Biochemist: The target is a DUF424 domain-containing protein from unclassified Candidatus Micrarchaeota: MYAKLHEKDYKGFKRRVVAVCDAKLLGKIFESNGHVLDLKAYRSFYEGERVTVTRLGEMLEGIENVNLIGEKSIEAASKHIKVSLEKARIIGGVPHLQYYKL

The starting binder is a nanobody, numbered sequentially rather than by an antibody scheme: QVQLQESGGGLVQPGGSLRLSCAASGSVSLILENGWYRQPPGKQREWVATISREGTLNYADSVKGRFAISRDNAKNTVYLQMNDLKPEDTAVYYCNAKEIPTTSWGQGTQVTVSS

In silico complex, binder last:
Amino acid sequence: MYAKLHEKDYKGFKRRVVAVCDAKLLGKIFESNGHVLDLKAYRSFYEGERVTVTRLGEMLEGIENVNLIGEKSIEAASKHIKVSLEKARIIGGVPHLQYYKL
Amino acid sequence: QVQLQESGGGLVQPGGSLRLSCAASGSVSLILENGWYRQPPGKQREWVATISREGTLNYADSVKGRFAISRDNAKNTVYLQMNDLKPEDTAVYYCNAKEIPTTSWGQGTQVTVSS
């Protein structure tokens, strides 16, 4: 799986998001029921370093904002943070799950 | 996921006005941008207008000065005010909502400009 740390300044505060995606899904577009999951246009948002479950756990330390794409990515993240595949939304057979603290 | 429903389409004479609504339901807090698009008969869907989460407005050149996008956050509704309508504005109008990496589309509302 791929993971990427994003930092963005918002009104003087840094916001950090870890984006995680199953490697086989990158560059693909999935659609169902009027929803589009576009991993071609957003490839660079997810394509950072190739990670193991252990390395992902290190990247998730102190992170409260996550954007998870695919079954393997969600299952790997669930070993380190309180997320689950059962709470994921499905687009074109692809589970995805987003947590953001505002 | 965000669910979107357009309304307000119809038949109008050239020079007339119409206001489209895009009602959002579900989780709306992650929306970064709302947009209006249109598909003229026999053509590809084309961009019309967008409003960002921060309130930045952008318009296609063909509608500048005639169309106005707005948002009522209390009602979770985005509007498209269309003035000085022309026959070339005839299309199915779609709204969307963008969240990284997803886009959600409404089902569309027909606008017909004919005498």
């Amino acid at each position: 799986m791929y993971a990427k740390l994003h930092e963005k300044d918002y009104k003087g505060f840094k916001r950090r998001v870890v984006a995680v995606c199953d490697a086989k899904l990158l560059g693909k577009i999935f659609e169902s029921n009027g929803h589009v999951l576009d991993l071609k246009a957003y490839r660079s948002f997810y394509e950072g370093e190739r990670v193991t479950v252990t390395r992902l756990g290190e990247m998730l330390e102190g992170i409260e904002n996550v954007n998870l794409i695919g079954e393997k990515s969600i299952e790997a993240a669930s070993k380190h943070i309180k997320v689950s595949l059962e709470k994921a939304r499905i687009i074109g057979g692809v589970p995805h799950l987003q947590y953001y603290k505002l | 996921q965000v669910q979107l429903q357009e309304s307000g389409g119809g038949l109008v004479q050239p020079g007339g006005s119409l206001r489209l609504s895009c009602a959002a339901s579900g989780s709306v807090s992650l929306i970064l941008e709302n947009g209006w698009y249109r598909q003229p008969p026999g053509k590809q869907r084309e961009w019309v207008a967008t409003i960002s989460r921060e309130g930045t407005l952008n318009y296609a050149d063909s509608v500048k000065g005639r169309f106005a996008i707005s948002r009522d956050n209390a009602k979770n509704t985005v509007y498209l005010q269309m003035n000085d309508l022309k026959p070339e504005d005839t299309a199915v109008y779609y709204c969307n909502a963008k969240e990284i990496p997803t886009t959600s589309w409404g089902q569309g509302t027909q606008v017909t400009v004919s005498s």

Structural biologist: The structures and binding effects are all computed, not measured, and may be mistaken.

Biochemist: The first mutant is I100L+T102H+T103W, in the binder's CDR3. I100 rests on target Y42 and F45, its backbone hydrogen-bonding to N67 and Q98. T102 touches target L37 and I91, and T103 pairs backbones with target V36. How is the thermodynamic favourability of binding affected?

Structural biologist: It is predicted to drop sharply, so the starting design remains the incumbent, our best so far. No reliable bound arrangement emerges. The larger rings may crowd the interface, but no single substitution can be blamed.

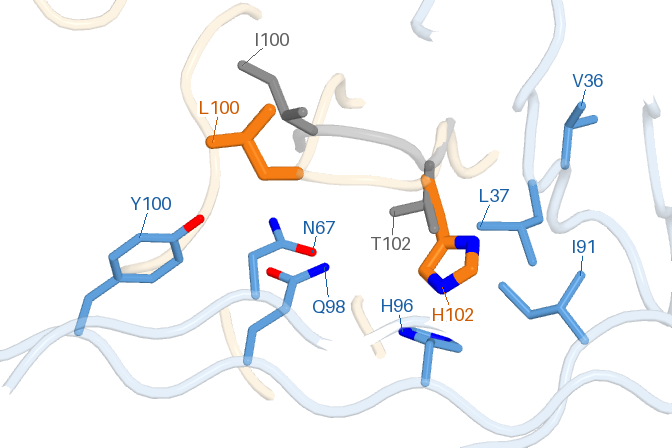
I100L and T102H overlaid on the earlier pose, with old side chains gray, new ones orange, and target residues including L37, N67 and I91 blue. The close-ups each come from a single predicted structure, whose polar contacts are dashed; the description keeps to bonds found in a majority of the models.

Biochemist: In CDR1, S29 only grazes target L102. In CDR3, beside I100, P101 nestles among target L37, L39, Y42, Y46 and I69 and pairs backbones with D38. Is S29L+I100V+P101H predicted to bind more strongly?

Structural biologist: No, it appears to bind far more weakly, and cannot be placed with confidence. Histidine may fit poorly in proline's largely hydrophobic pocket, though the other substitutions could contribute.

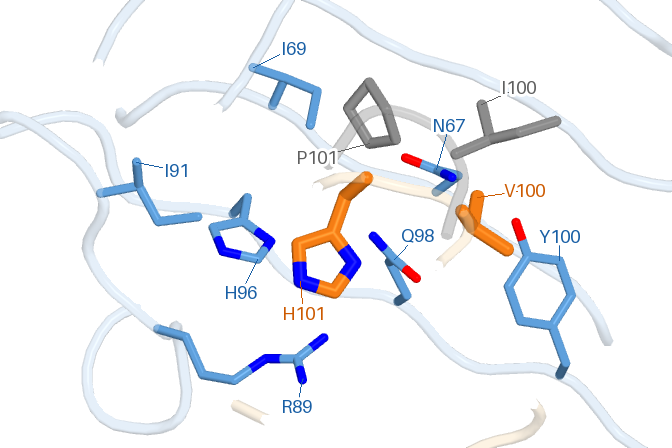
P101H and I100V overlaid on the earlier pose, near target N67, I69 and H96.

Biochemist: Is binding lower or higher after P101D alone, in that same pocket?

Structural biologist: Lower, by prediction. Aspartate keeps the backbone bond to target D38 and hydrogen-bonds to Y46, but loses L39 and I69. Binder I100 also loses both backbone bonds. Partly burying a charge probably costs more than is recovered, even with a new salt bridge from binder E99 to target R89.

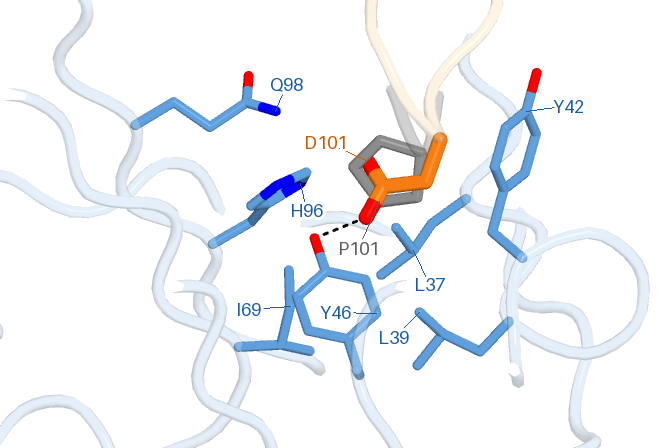
P101D among target L37, L39, Y42, Y46 and I69.

Biochemist: I'm thinking about S29A+L30Y+S104N. S29 has little contact, L30 lies against target Y100, and S104 hydrogen-bonds to target H35. Worth it?

Structural biologist: Probably not; binding is predicted to fall steeply. A29 has no lasting contact, Y30 keeps target Y100 and adds a hydrogen bond to R15, and N104 still bonds to target H35. However, I100 loses its bond to target Q98, and T102 leaves target I91. Disturbing CDR3 may outweigh the local gains.

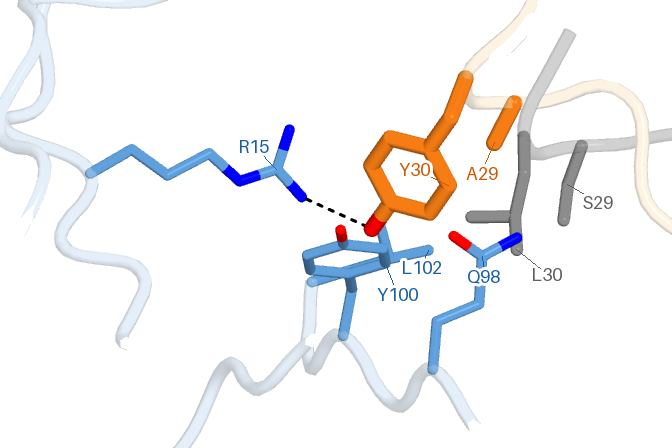
L30Y and S29A with target R15, Y100 and L102.

Biochemist: With L30P alone, replacing that leucine against target Y100, is binding tightened or loosened?

Structural biologist: Tightened, by the look of the prediction, and this becomes the incumbent. Proline keeps the contact, while binder S29 now hydrogen-bonds to target Q98 and touches Y100. Proline's restricted backbone may hold CDR1 in a shape that presents the serine.

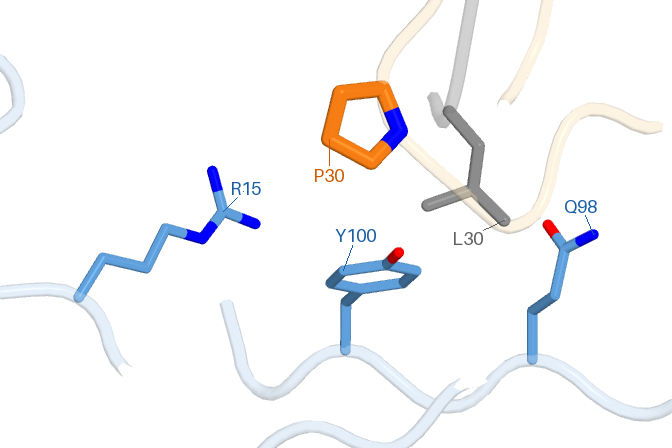
L30P beside target R15, Q98 and Y100.

Biochemist: P30L+L32D+N58K puts leucine back against target Y100 and changes L32 in CDR1 and N58 in CDR2, neither in steady contact. What happens to the favourability of binding?

Structural biologist: It goes down in the model. L30 touches target Q98 and Y100, and binder S27 bonds to target R89, but S29 loses its new contacts. D32 and K58 stay off the target. Losing proline's support is a plausible cause.

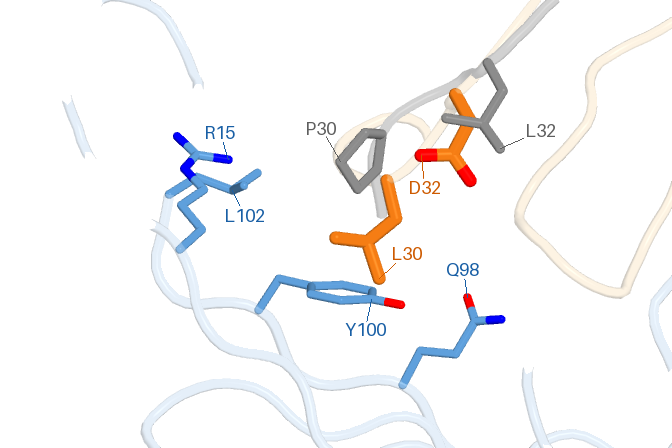
P30L and L32D with target R15, Q98 and Y100.

Biochemist: Is P101E, replacing the proline enclosed by target L37, Y46 and their neighbours, predicted to bind more strongly?

Structural biologist: No, it appears much weaker, with no dependable pose. As with aspartate, a carboxylate probably suits this greasy pocket poorly.

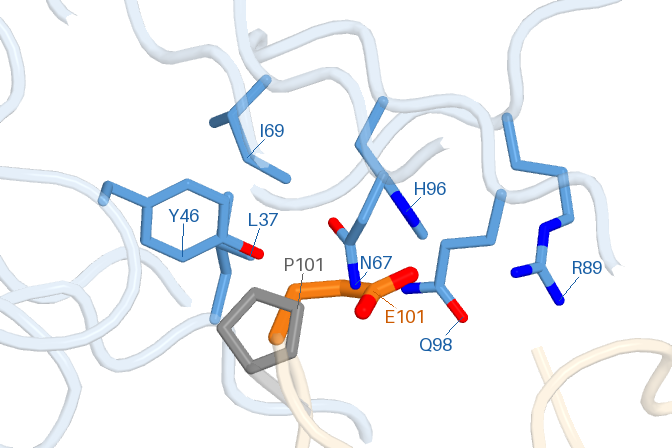
P101E overlaid on the earlier pose, near target L37, Y46 and I69.

Biochemist: R53 in CDR2 has no stable contact, I100 sits on target Y42 and F45, and S104 bonds to target H35. Is binding lower or higher after R53V+I100L+S104G?

Structural biologist: Much lower, as computed, and the binder's placement is uncertain. Glycine removes a hydrogen-bonding hydroxyl and adds flexibility, while leucine changes the shape offered to the aromatic rings. Either could matter, as could losing the arginine.

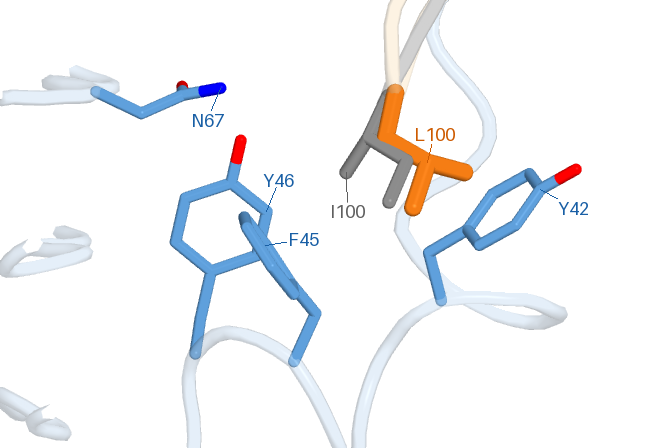
I100L with target Y42, F45, Y46 and N67.

Biochemist: What about T103H, where threonine only pairs backbones with target V36? Worth it?

Structural biologist: Probably not; a large loss of binding is predicted. Histidine keeps that bond, so the contacts don't explain it. Perhaps threonine's beta-branched side chain favours the extended backbone needed alongside a target strand.

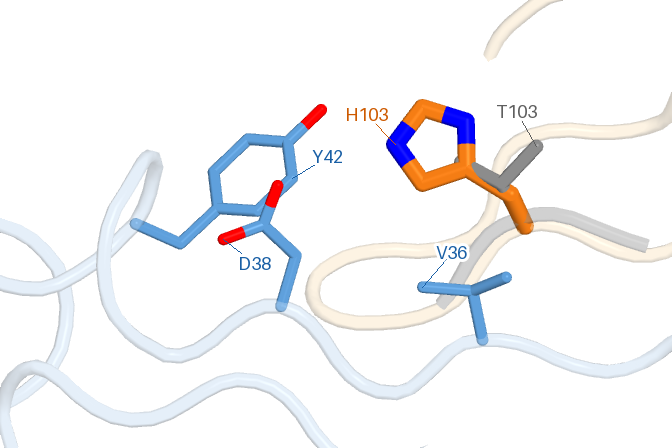
T103H beside target V36, D38 and Y42.

Biochemist: P30W+I100M+P101A changes the residues on target Y100, on Y42 and F45, and in the pocket. Does binding tighten or loosen?

Structural biologist: It loosens, going by the prediction. W30 still touches target Y100, but binder S29 loses its contacts. M100 keeps both aromatic partners, its backbone now bonding to target Y42 instead of N67 and Q98. A101 keeps its backbone pairing but packs against only target Y42, so it probably underfills the pocket.

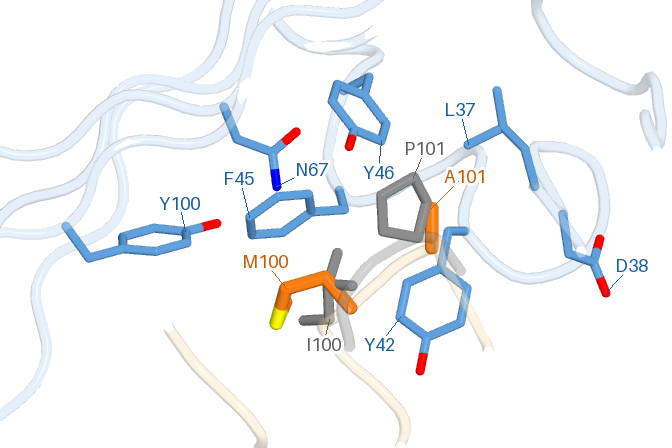
P101A and I100M with target L37, D38, Y42 and F45.

Biochemist: V28 brushes target R89, Q98 and Y100, S29 engages the latter two, and I100 has its aromatic contacts and two backbone bonds. How does V28P+S29L+I100V affect the favourability of binding?

Structural biologist: It is expected to go down. P28 makes no lasting contact, and L29 trades serine's partners for target R89. V100 keeps the aromatic contacts but loses the bond to target Q98. Losing both bonds to that glutamine may contribute.

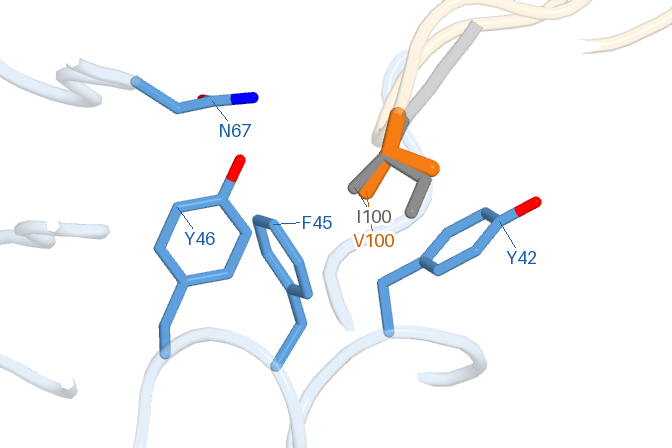
I100V with target Y42, F45, Y46 and N67.

Biochemist: Binder N34 has no steady contact, I100 meets target Y42 and F45, and T102 meets target L37 and I91. Is N34L+I100L+T102I predicted to bind more strongly?

Structural biologist: No, it appears weaker. L34 stays off the target, and I102 touches target I91 and H96 but not L37. L100 keeps its aromatic partners yet loses the bond to target Q98. CDR3 may sit less well, despite a salt bridge from binder E99 to target R89.

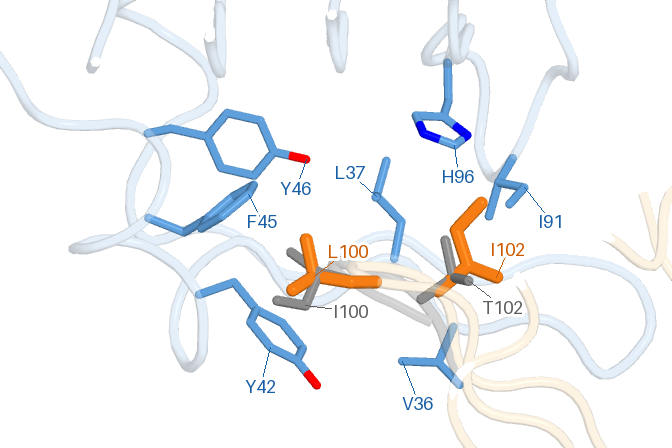
I100L and T102I with target Y42, F45, I91 and H96.

Biochemist: Is binding lower or higher after P30L+E99A+T102I? P30 lies on target Y100, E99 has no steady partner, and T102 touches target L37 and I91.

Structural biologist: Higher, by prediction, and all three substitutions pass into the new incumbent. I102 spans target L37, I91 and H96, A99 grazes target Q98, and L30 touches target Q98 and Y100, though S29 loses its contacts. Isoleucine plausibly suits that largely nonpolar patch better than threonine. It also appears in the previous, weaker mutant, so its surroundings seem to matter.

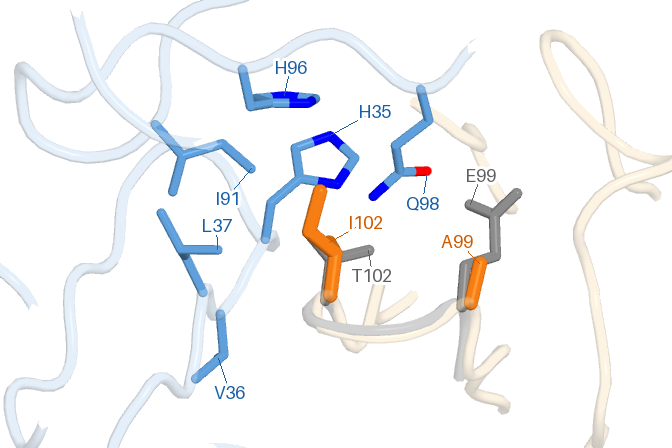
T102I and E99A with target L37, I91, H96 and Q98.

Biochemist: L30H+L32D+N58K replaces the leucine on target Q98 and Y100, plus two residues without steady contacts. Is binding tightened or loosened?

Structural biologist: Tightened, as modelled, making this the incumbent. H30 lies against target Y100, D32 and K58 still have no steady partners, and A99 gains a backbone bond to target Q98. Histidine's ring may suit the tyrosine. L32D+N58K also occurs in an earlier losing mutant, on a different background, so the credit remains unclear.

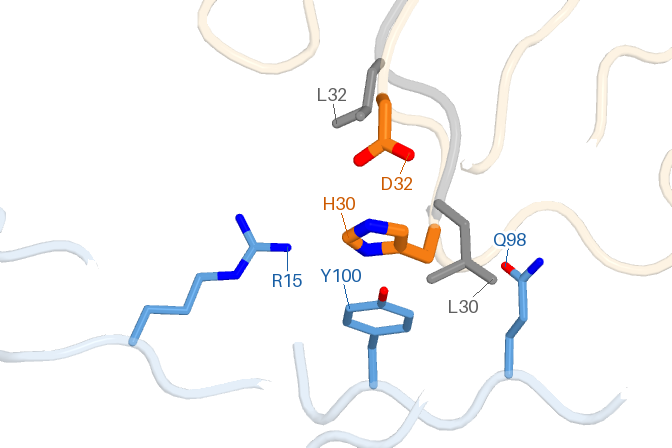
L30H and L32D with target R15, Q98 and Y100.

Biochemist: E54 in CDR2 skims target K8, P101 fills the pocket, and S104 bonds to target H35. How does the favourability of binding respond to E54D+P101G+S104K?

Structural biologist: It falls greatly in the prediction, leaving no trustworthy pose. Glycine would empty the pocket and slacken the loop, and lysine may be too long to replace serine.

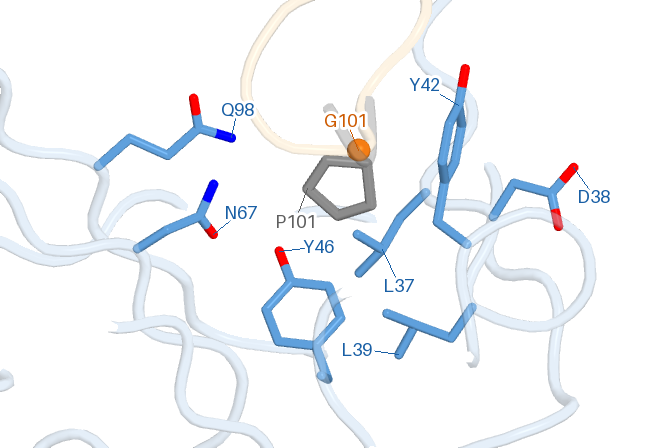
P101G overlaid on the earlier pose, among target L37, L39, Y42 and Y46.

Biochemist: A99 bonds through its backbone to target Q98. Is A99Q predicted to bind more strongly?

Structural biologist: No, it appears comparable, so alanine stays. Glutamine makes the same backbone bond, and its side chain seemingly adds nothing.

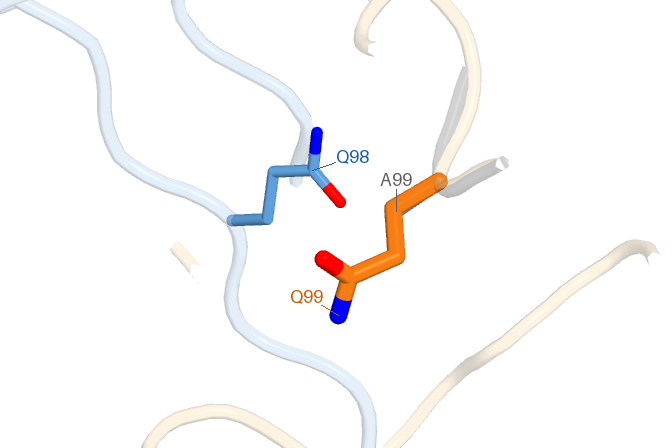
A99Q beside target Q98.

Biochemist: Which design comes out best overall?

Structural biologist: The incumbent, carrying L30H+L32D+N58K+E99A+T102I, is predicted to bind far better than the start, with a confidently modelled interface: QVQLQESGGGLVQPGGSLRLSCAASGSVSHIDENGWYRQPPGKQREWVATISREGTLKYADSVKGRFAISRDNAKNTVYLQMNDLKPEDTAVYYCNAKAIPITSWGQGTQVTVSS

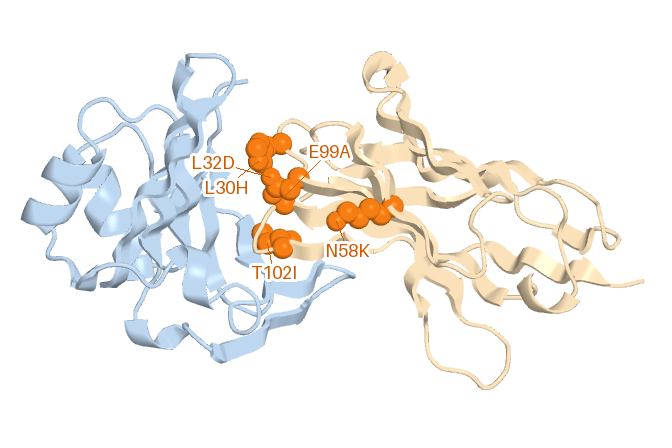
The whole final complex, with the target pale blue, the binder pale orange, and side chains that differ from the start as orange spheres.

Biochemist: So what does this target want from a binder?

Structural biologist: The predictions favour a CDR3 running alongside a target strand, with binder P101, T103 and framework W105 pairing backbones with target D38, V36 and G34. Proline at 101 fills the hydrophobic pocket. Isoleucine at 100 covers target Y42 and F45 while its backbone bonds to N67 and Q98; every replacement fares worse, though none is tested alone. The best design also has a hydrophobic isoleucine at 102 against target L37, I91 and H96, and a small, polar serine at 104 for target H35.

Around that core, binder position 30 rests on target Y100, with proline or histidine appearing in improved designs, and 99 accepts neutral alanine or glutamine. The predictions argue against acids at 101 and histidine at 103 and, less directly, against shrinking 101 or replacing S104. They give little reason to chase an extra hydrogen bond or salt bridge at the expense of CDR3's fit.